# Swapping side chains on a minibinder for a gp53-like protein

The target is a gp53-like domain-containing protein from Pseudomonas aeruginosa.

Target sequence: CQSGVWQQLGAGDLAVFGDDGYTKLPSGLIIQWGSKAVSGAAVTTVPLPMCFPIRLFSATASLEIAGYAGNASERYISGSSNCSITFTTYNNIGRVAYMAIGY

Starting binder: NRWQELMRAFRKMIKKPNPKEMREAIKAFLEMIEGMLEELEESEEDSEEAREDRRHLELMKEATKEMLELIERRMN

Predicted starting complex, target first:
Amino acid sequence: CQSGVWQQLGAGDLAVFGDDGYTKLPSGLIIQWGSKAVSGAAVTTVPLPMCFPIRLFSATASLEIAGYAGNASERYISGSSNCSITFTTYNNIGRVAYMAIGY
Amino acid sequence: NRWQELMRAFRKMIKKPNPKEMREAIKAFLEMIEGMLEELEESEEDSEEAREDRRHLELMKEATKEMLELIERRMN
């Protein structure tokens, strides 16, 4: 029973726990997170776990490489919408992790 | 880099199995955000990137404080 603390903090449909998920906060802010495997030069669009009802305000991403910083580019995100984030990678192999905040 | 560290801390925080561990992880995450904001201010960098980073960190700070309040209420 790994139901996670997020289910304990909110109602069942207010949060989806897992490696990709979201949570809605009492203020109306929504935090979403996830990751995507990337290989080399690519433009990758990933659907968010849910669509922001109003808009995505801010997002960040980083390259997750086991045990090392690697050739990180702090600006992997090249586009976004209420429902998706687009990554542009150049010579990266690994997983790009993201976190998005909005309403 | 600091963003990779922040992202790893966030991912570990959301996977904590009980409220006590989650609360401590949220506090640590908040401290990391505050430290990154201090570093940004000390750098005196006034670029579009720096302003975007500050905006994101401020928003994360507000969201993280709200998460801490929620978990503390649930633990009482």

Every structure here, and every gain, loss or tie, is computed rather than measured.

## M7Y and F10R

Problem: The binder's first helix rests Met7 on the target's Thr60, Ala61 and Ala97 to Met99, and Phe10 on Ile31, Trp33 and Met99. How would you describe the impact of M7Y and F10R on binding?

Solution: Negative, most likely. The binder docks differently, and neither new residue holds a contact. Arginine's charge probably suits this greasy patch poorly, though tyrosine may share the blame.

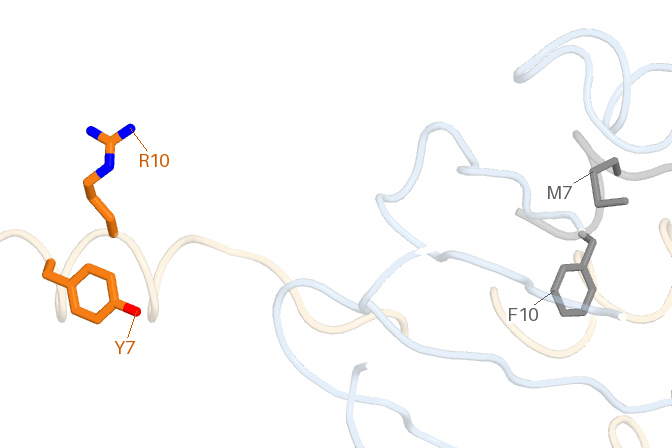
M7Y and F10R, with old side chains gray and new ones orange; target residues, blue in other close-ups, are too distant to appear. The close-ups each come from a single predicted structure, whose polar contacts are dashed; the discussion ignores those that don't recur across predictions.

## P19S and M67T

Problem: Binder Pro19 touches the target's Gln8, while Met67 lies against Trp6 and Ile31. Does the P19S, M67T variant lose predicted affinity?

Solution: Yes, a great deal, and no reliable pose emerges. Short, polar threonine may cover those hydrophobic residues poorly, and serine gives up proline's rigidity.

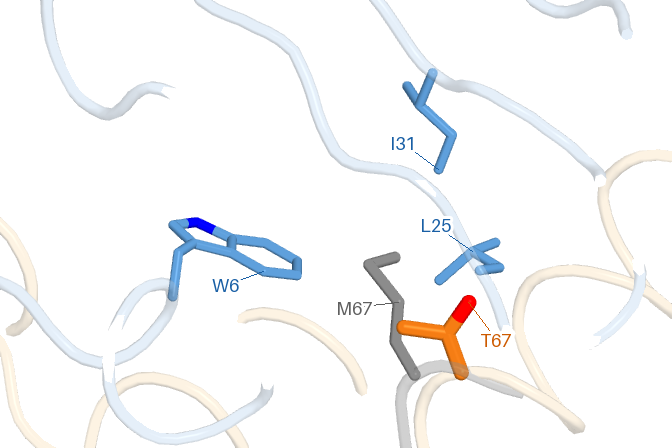
M67T beside target Trp6, Leu25 and Ile31.

## I14H, E49D, M60F and L70A

Problem: Binder Ile14 meets the target's Trp6 and Trp33, Met60 meets Met99 and Ile101, and Leu70 meets Pro26. Glu49 has no stable partner. How does binding shift, if at all, with I14H, E49D, M60F and L70A?

Solution: The prediction shifts downward. The binder slides, leaving His14 unengaged and Phe60 on target Trp33, Gly34 and Ala97. Perhaps the ring cannot fit where flexible methionine did.

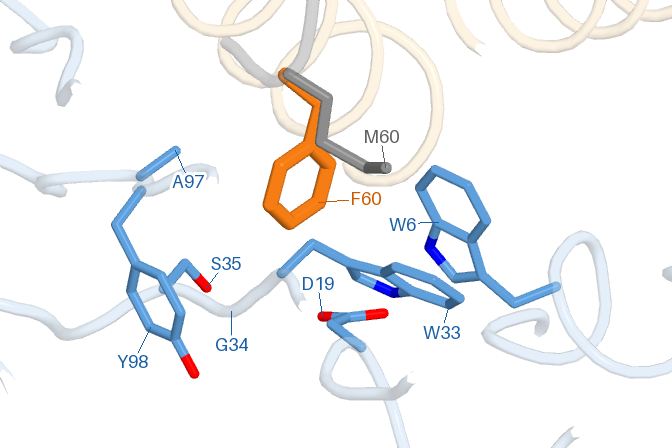
M60F near target Trp33, Gly34 and Ala97.

## M13W, L59I, A63L and I71Y

Problem: On the binder's third helix, Leu59 touches target Leu29, Phe57 and Ile101, Ala63 touches Ile31, and Ile71 touches Leu9. Met13 has no lasting contact. M13W, L59I, A63L and I71Y would impair recognition. True?

Solution: True, predicted recognition suffers badly, with no trustworthy pose. Three swaps add bulk, so crowding is plausible, perhaps where little Ala63 meets the target.

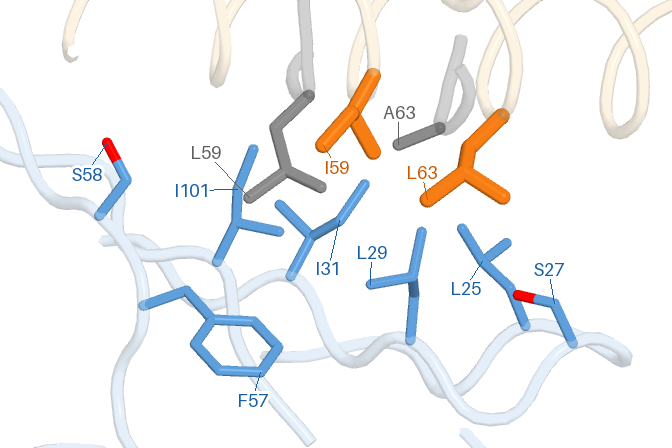
A63L and L59I beside target Leu29, Ile31, Phe57 and Ile101.

## R8S, N18H, L59E and E66D

Problem: Binder Glu66 hydrogen-bonds to the target's Ser27, Leu59 occupies its hydrophobic patch, Asn18 grazes target Val5, and Arg8 has no steady partner. What do R8S, N18H, L59E and E66D do to binding?

Solution: Serious harm, most likely. No dependable pose is found. A carboxylate at binder position 59, among hydrophobic side chains, is one suspect of several.

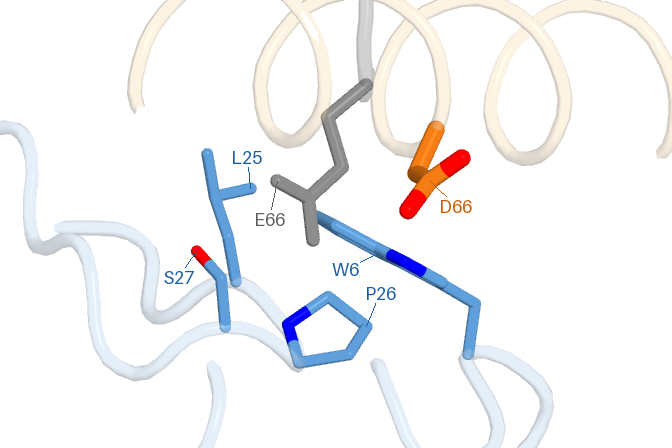
E66D beside target Leu25, Pro26 and Ser27.

## N1M and M7F

Problem: Binder Asn1 brushes the target's Ala69, Ala72 and Glu74, and Met7 lies across its strands at Thr60 and Met99. Does the N1M, M7F variant lose affinity?

Solution: No, it is predicted to gain, and becomes the current lead. Phe7 keeps methionine's partners and adds target Ser62, while Met1 holds no contact. The broad ring probably covers these strands better.

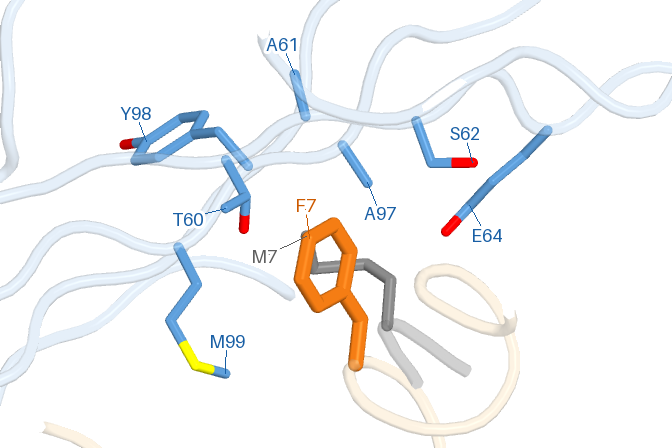
M7F against target Thr60 to Ser62 and Ala97 to Met99.

## N18S and E66D

Problem: Binder Asn18 skims target Val5, while Glu66 leans on Leu25 and bonds to Ser27. Which way does binding move, if at all, with N18S and E66D?

Solution: Sharply downward, in the prediction. The binder adopts another pose, with Asp66 at target Thr60 and Ala72. Aspartate's charge, held closer to the helix, may suit the original site poorly, though Ser18 could contribute.

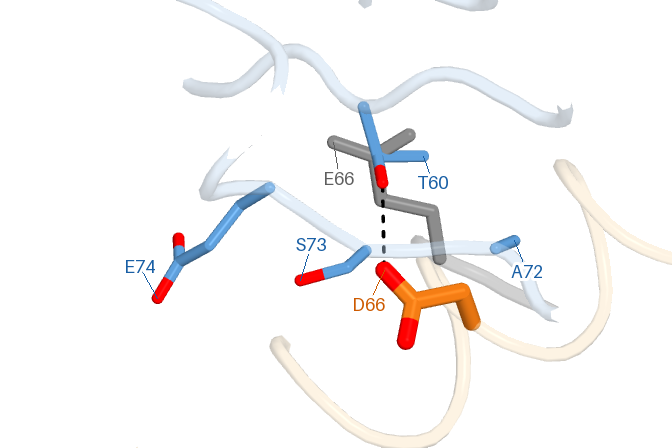
E66D near target Thr60 and Ala72.

## H56F and L70A

Problem: Binder His56 hydrogen-bonds to target Ser58 and touches Ala59, Thr60, Met99 and Ile101. Leu70 touches Trp6 and Pro26. H56F and L70A would impair recognition. True?

Solution: Not true; predicted recognition improves, and both swaps join the current lead. Phe56 keeps the same neighbors without the hydrogen bond, and Ala70 still reaches target Trp6. A nonpolar ring likely suits Met99 and Ile101 better.

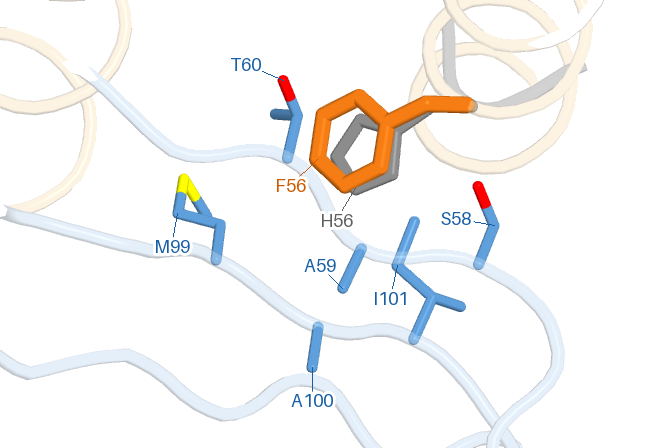
H56F against target Ser58 to Thr60, Met99 and Ile101.

## F10L, M22V, E52F and M67F

Problem: Binder Phe10 covers target Ile31, Trp33 and Met99. Met22 touches Val5 and Trp6, Met67 touches Trp6 and Leu25, and Glu52 grazes Ser58. How would you describe the impact of F10L, M22V, E52F and M67F?

Solution: Strongly negative, most likely, with no credible pose. Every new residue is hydrophobic, suggesting that shape matters too. Leucine may underfill Phe10's place, but no swap is tested alone.

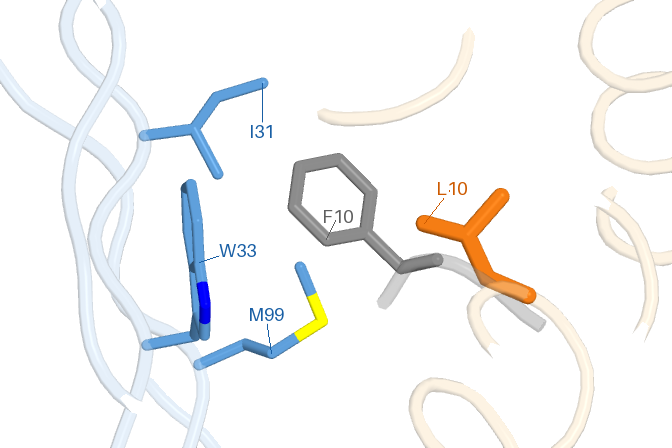
F10L beside target Ile31, Trp33 and Met99.

## D53Y and E66D

Problem: Binder Asp53 forms a salt bridge with target Arg75, and Glu66 nestles against Leu25, Pro26 and Ser27. Does the D53Y, E66D variant lose affinity?

Solution: Yes, predicted affinity falls. Tyr53 trades the salt bridge for a hydrogen bond to target Ser73's backbone. Asp66 keeps one bond to Ser27 but leaves Pro26. Either loss could matter.

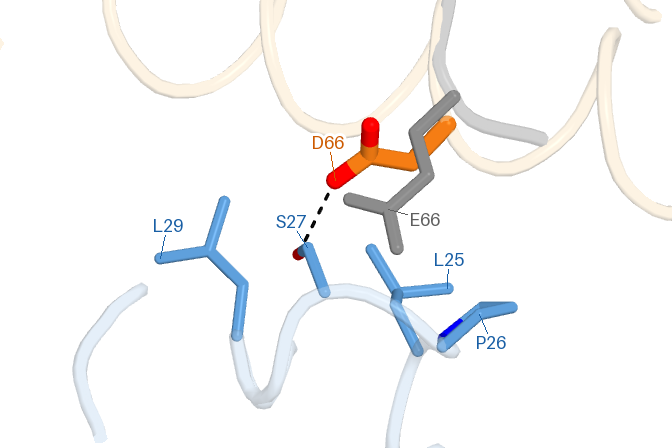
E66D beside target Leu25 to Ser27 and Leu29.

## R11Q and K15R

Problem: Binder Arg11 pairs with target Glu64, touches Trp33 and bonds to the backbone of Asp19 and Gly34. Lys15 bonds to Gly18's backbone. Do R11Q and K15R shift binding?

Solution: Not appreciably, by the computation, so the current lead stays. Gln11 keeps only target Trp33, and Arg15 makes glancing contacts. The lost polar links may be worth little when water competes for them.

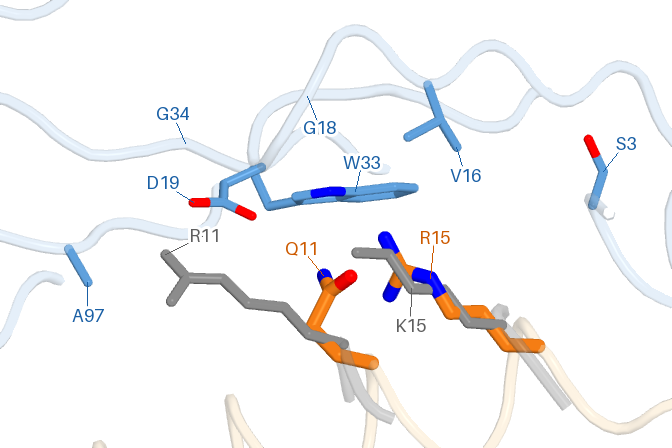
R11Q and K15R near target Gly18, Asp19 and Trp33.

## E5P, K12R, M22R and L59K

Problem: Binder Met22 touches target Val5 and Trp6, and Leu59 now reaches only Ile101. Glu5 and Lys12 have no regular partners. E5P, K12R, M22R and L59K would impair recognition. True?

Solution: Not true; recognition is expected to improve, and all four enter the current lead. Lys59 spans target Leu29, Phe57 and Ile101, presumably using its hydrocarbon stem. The other three hold no contact, though binder Trp3 gains a hydrogen bond to target Thr60. The credit cannot be assigned.

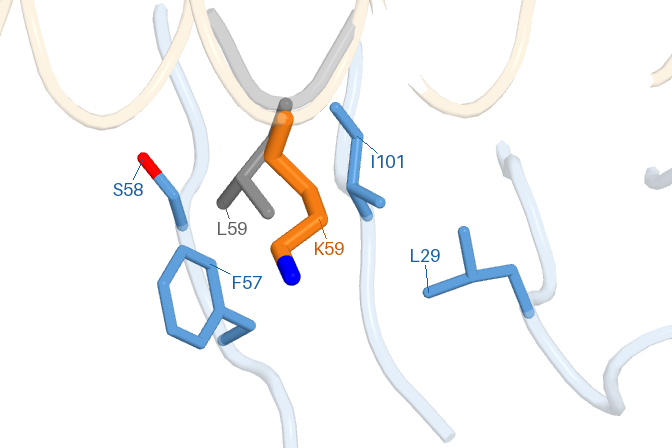
L59K against target Leu29, Phe57 and Ile101.

## R2D and K59L

Problem: Binder Arg2 has no steady partner, and Lys59 lies along target Leu29, Phe57 and Ile101. What impact do R2D and K59L have on binding?

Solution: Negligible, most likely, and neither is kept. Leu59 touches only target Ile101, while Asp2 brushes Ser62 and Ala72. Lysine alone therefore probably does not explain the previous gain.

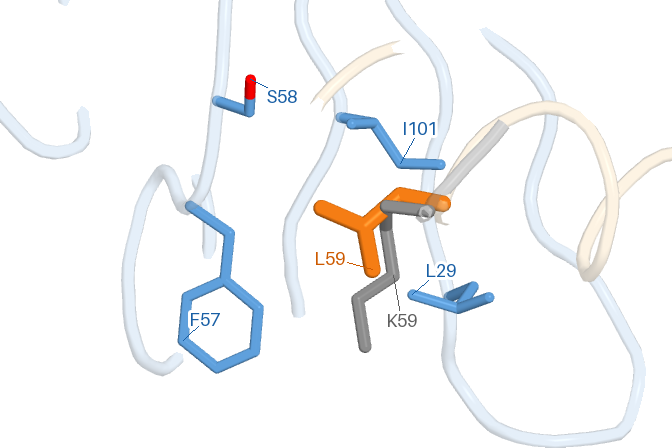
K59L beside target Leu29, Phe57 and Ile101.

## F7Q and F56A

Problem: Binder Phe7 and Phe56 both press on the target's strands, sharing Thr60 and Met99. Does the F7Q, F56A variant lose affinity?

Solution: Yes, modelled affinity drops. Gln7 retains only target Ala97 to Met99, and Ala56 scarcely reaches Ser58 and Thr60. Reduced nonpolar coverage is the likely cause.

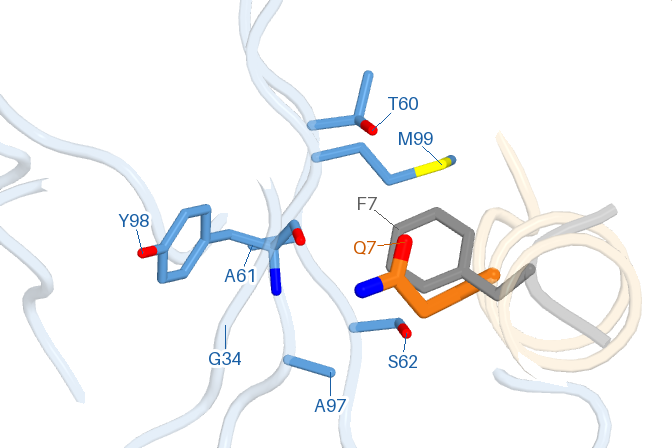
F7Q near target Thr60 and Ala97 to Met99.

## M1S, R2E, F7M and F56H

Problem: Binder Met1 and Arg2 make no lasting contacts, while Phe7 and Phe56 cover the target around Thr60. How does binding shift, if at all, with M1S, R2E, F7M and F56H?

Solution: Predicted binding falls steeply. Met7 misses target Ser62, and His56 regains the Ser58 bond but misses Met99. This supports the two phenylalanines, although such small contact changes hardly explain the drop's size. Binder Glu2 beside target Glu74 might add repulsion.

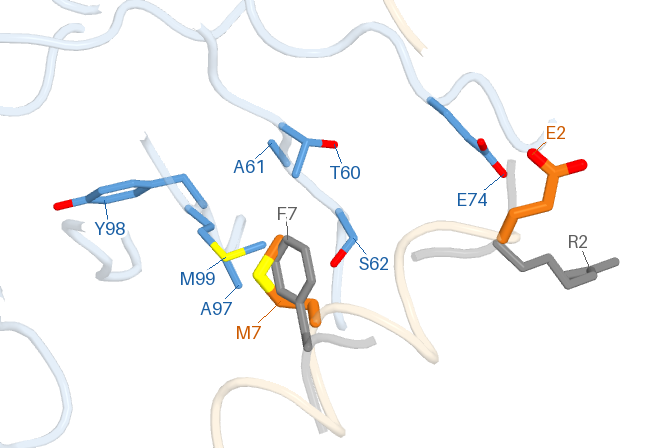
F7M and R2E with target Thr60, Ser62, Glu74 and Met99.

## I14V and F56L

Problem: Binder Ile14 touches target Trp33, and Phe56 stretches from Ser58 to Met99 and Ile101. I14V and F56L would impair recognition. True?

Solution: True, according to the prediction. Val14 still meets target Trp33, but Leu56 loses Met99 and Ile101. Leucine appears too small to bridge the strands.

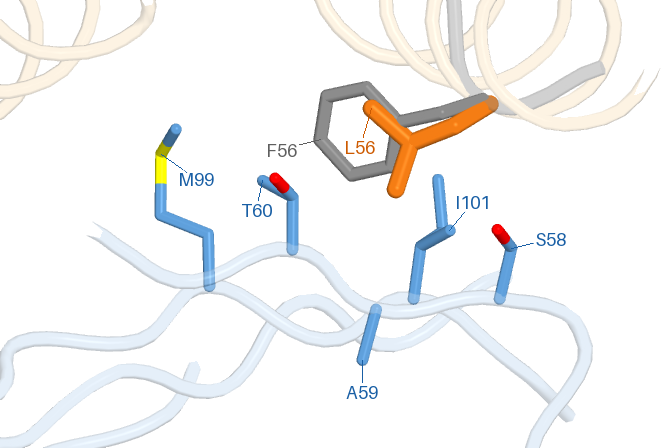
F56L near target Ser58 to Thr60, Met99 and Ile101.

## R2K and R22Q

Problem: Neither Arg2 nor Arg22 of the binder holds on to the target. How would you describe the impact of R2K and R22Q on binding?

Solution: Negligible, most likely; the current lead stands. Lys2 grazes target Ala69 and Gly70, and Gln22 touches Leu9. Both positions seem peripheral.

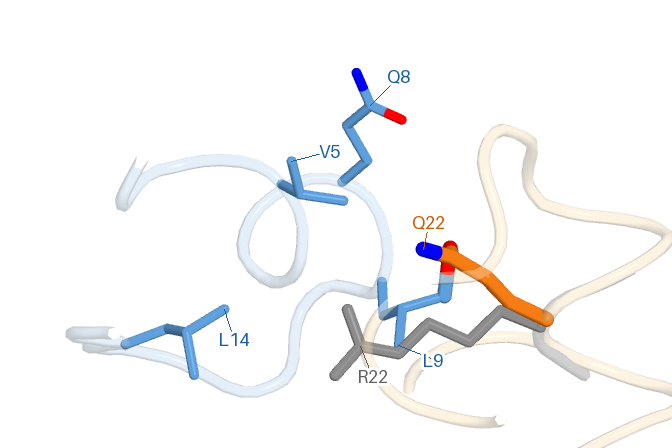
R22Q near target Val5, Gln8, Leu9 and Leu14.

## A50W and E66L

Problem: Binder Ala50 skims target Arg75, and Glu66 sits against Leu25 to Ser27, hydrogen-bonding to the serine. Does the A50W, E66L variant lose affinity?

Solution: No, predicted affinity is preserved, though neither swap is adopted. Trp50 finds no partner, and Leu66 only brushes target Ser27 and Leu29. The hydrogen bonds seem dispensable, so any trouble with aspartate may come from its ill-placed charge.

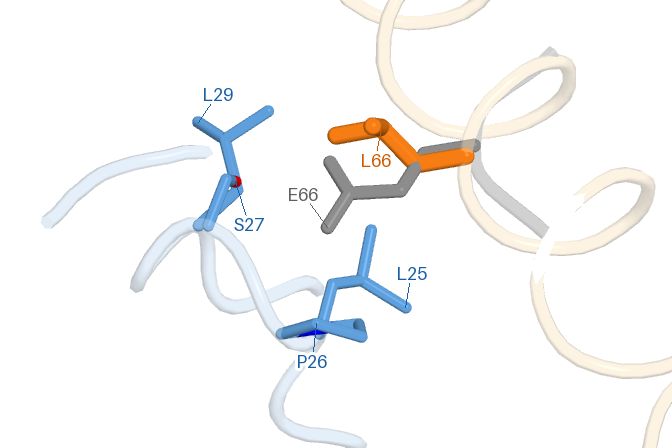
E66L beside target Leu25 to Ser27 and Leu29.

## What this target wants

The best design carries N1M, E5P, M7F, K12R, M22R, H56F, L59K and L70A. It has a confidently modelled interface and is predicted to bind far better than the start.

Final binder: MRWQPLFRAFRRMIKKPNPKERREAIKAFLEMIEGMLEELEESEEDSEEAREDRRFLEKMKEATKEMLEAIERRMN

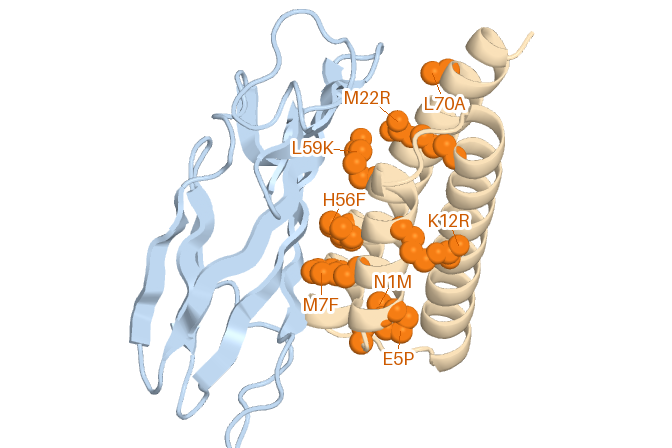
The final complex, with the target pale blue, the binder pale orange and changed side chains as orange spheres.

The predictions favor broad nonpolar coverage of the target's strands. Binder Phe7, Phe10 and Phe56 surround target Met99 and reach Ile31, Trp33, Thr60 and Ile101. Flexible Met60 and Met67, small Ala63 and hydrophobic Ile14 support them, and position 59 accepts lysine or leucine.

At the edges, the predictions favor keeping binder Asp53 opposite target Arg75, and allow glutamate or leucine at 66. Binder positions 2, 11, 15 and 22 look more forgiving.

They disfavor replacing the phenylalanines with smaller or more polar residues, adding bulk at 60 or 63, and placing glutamate at 59 or aspartate at 66. Every variant combines swaps, so these preferences remain inferences.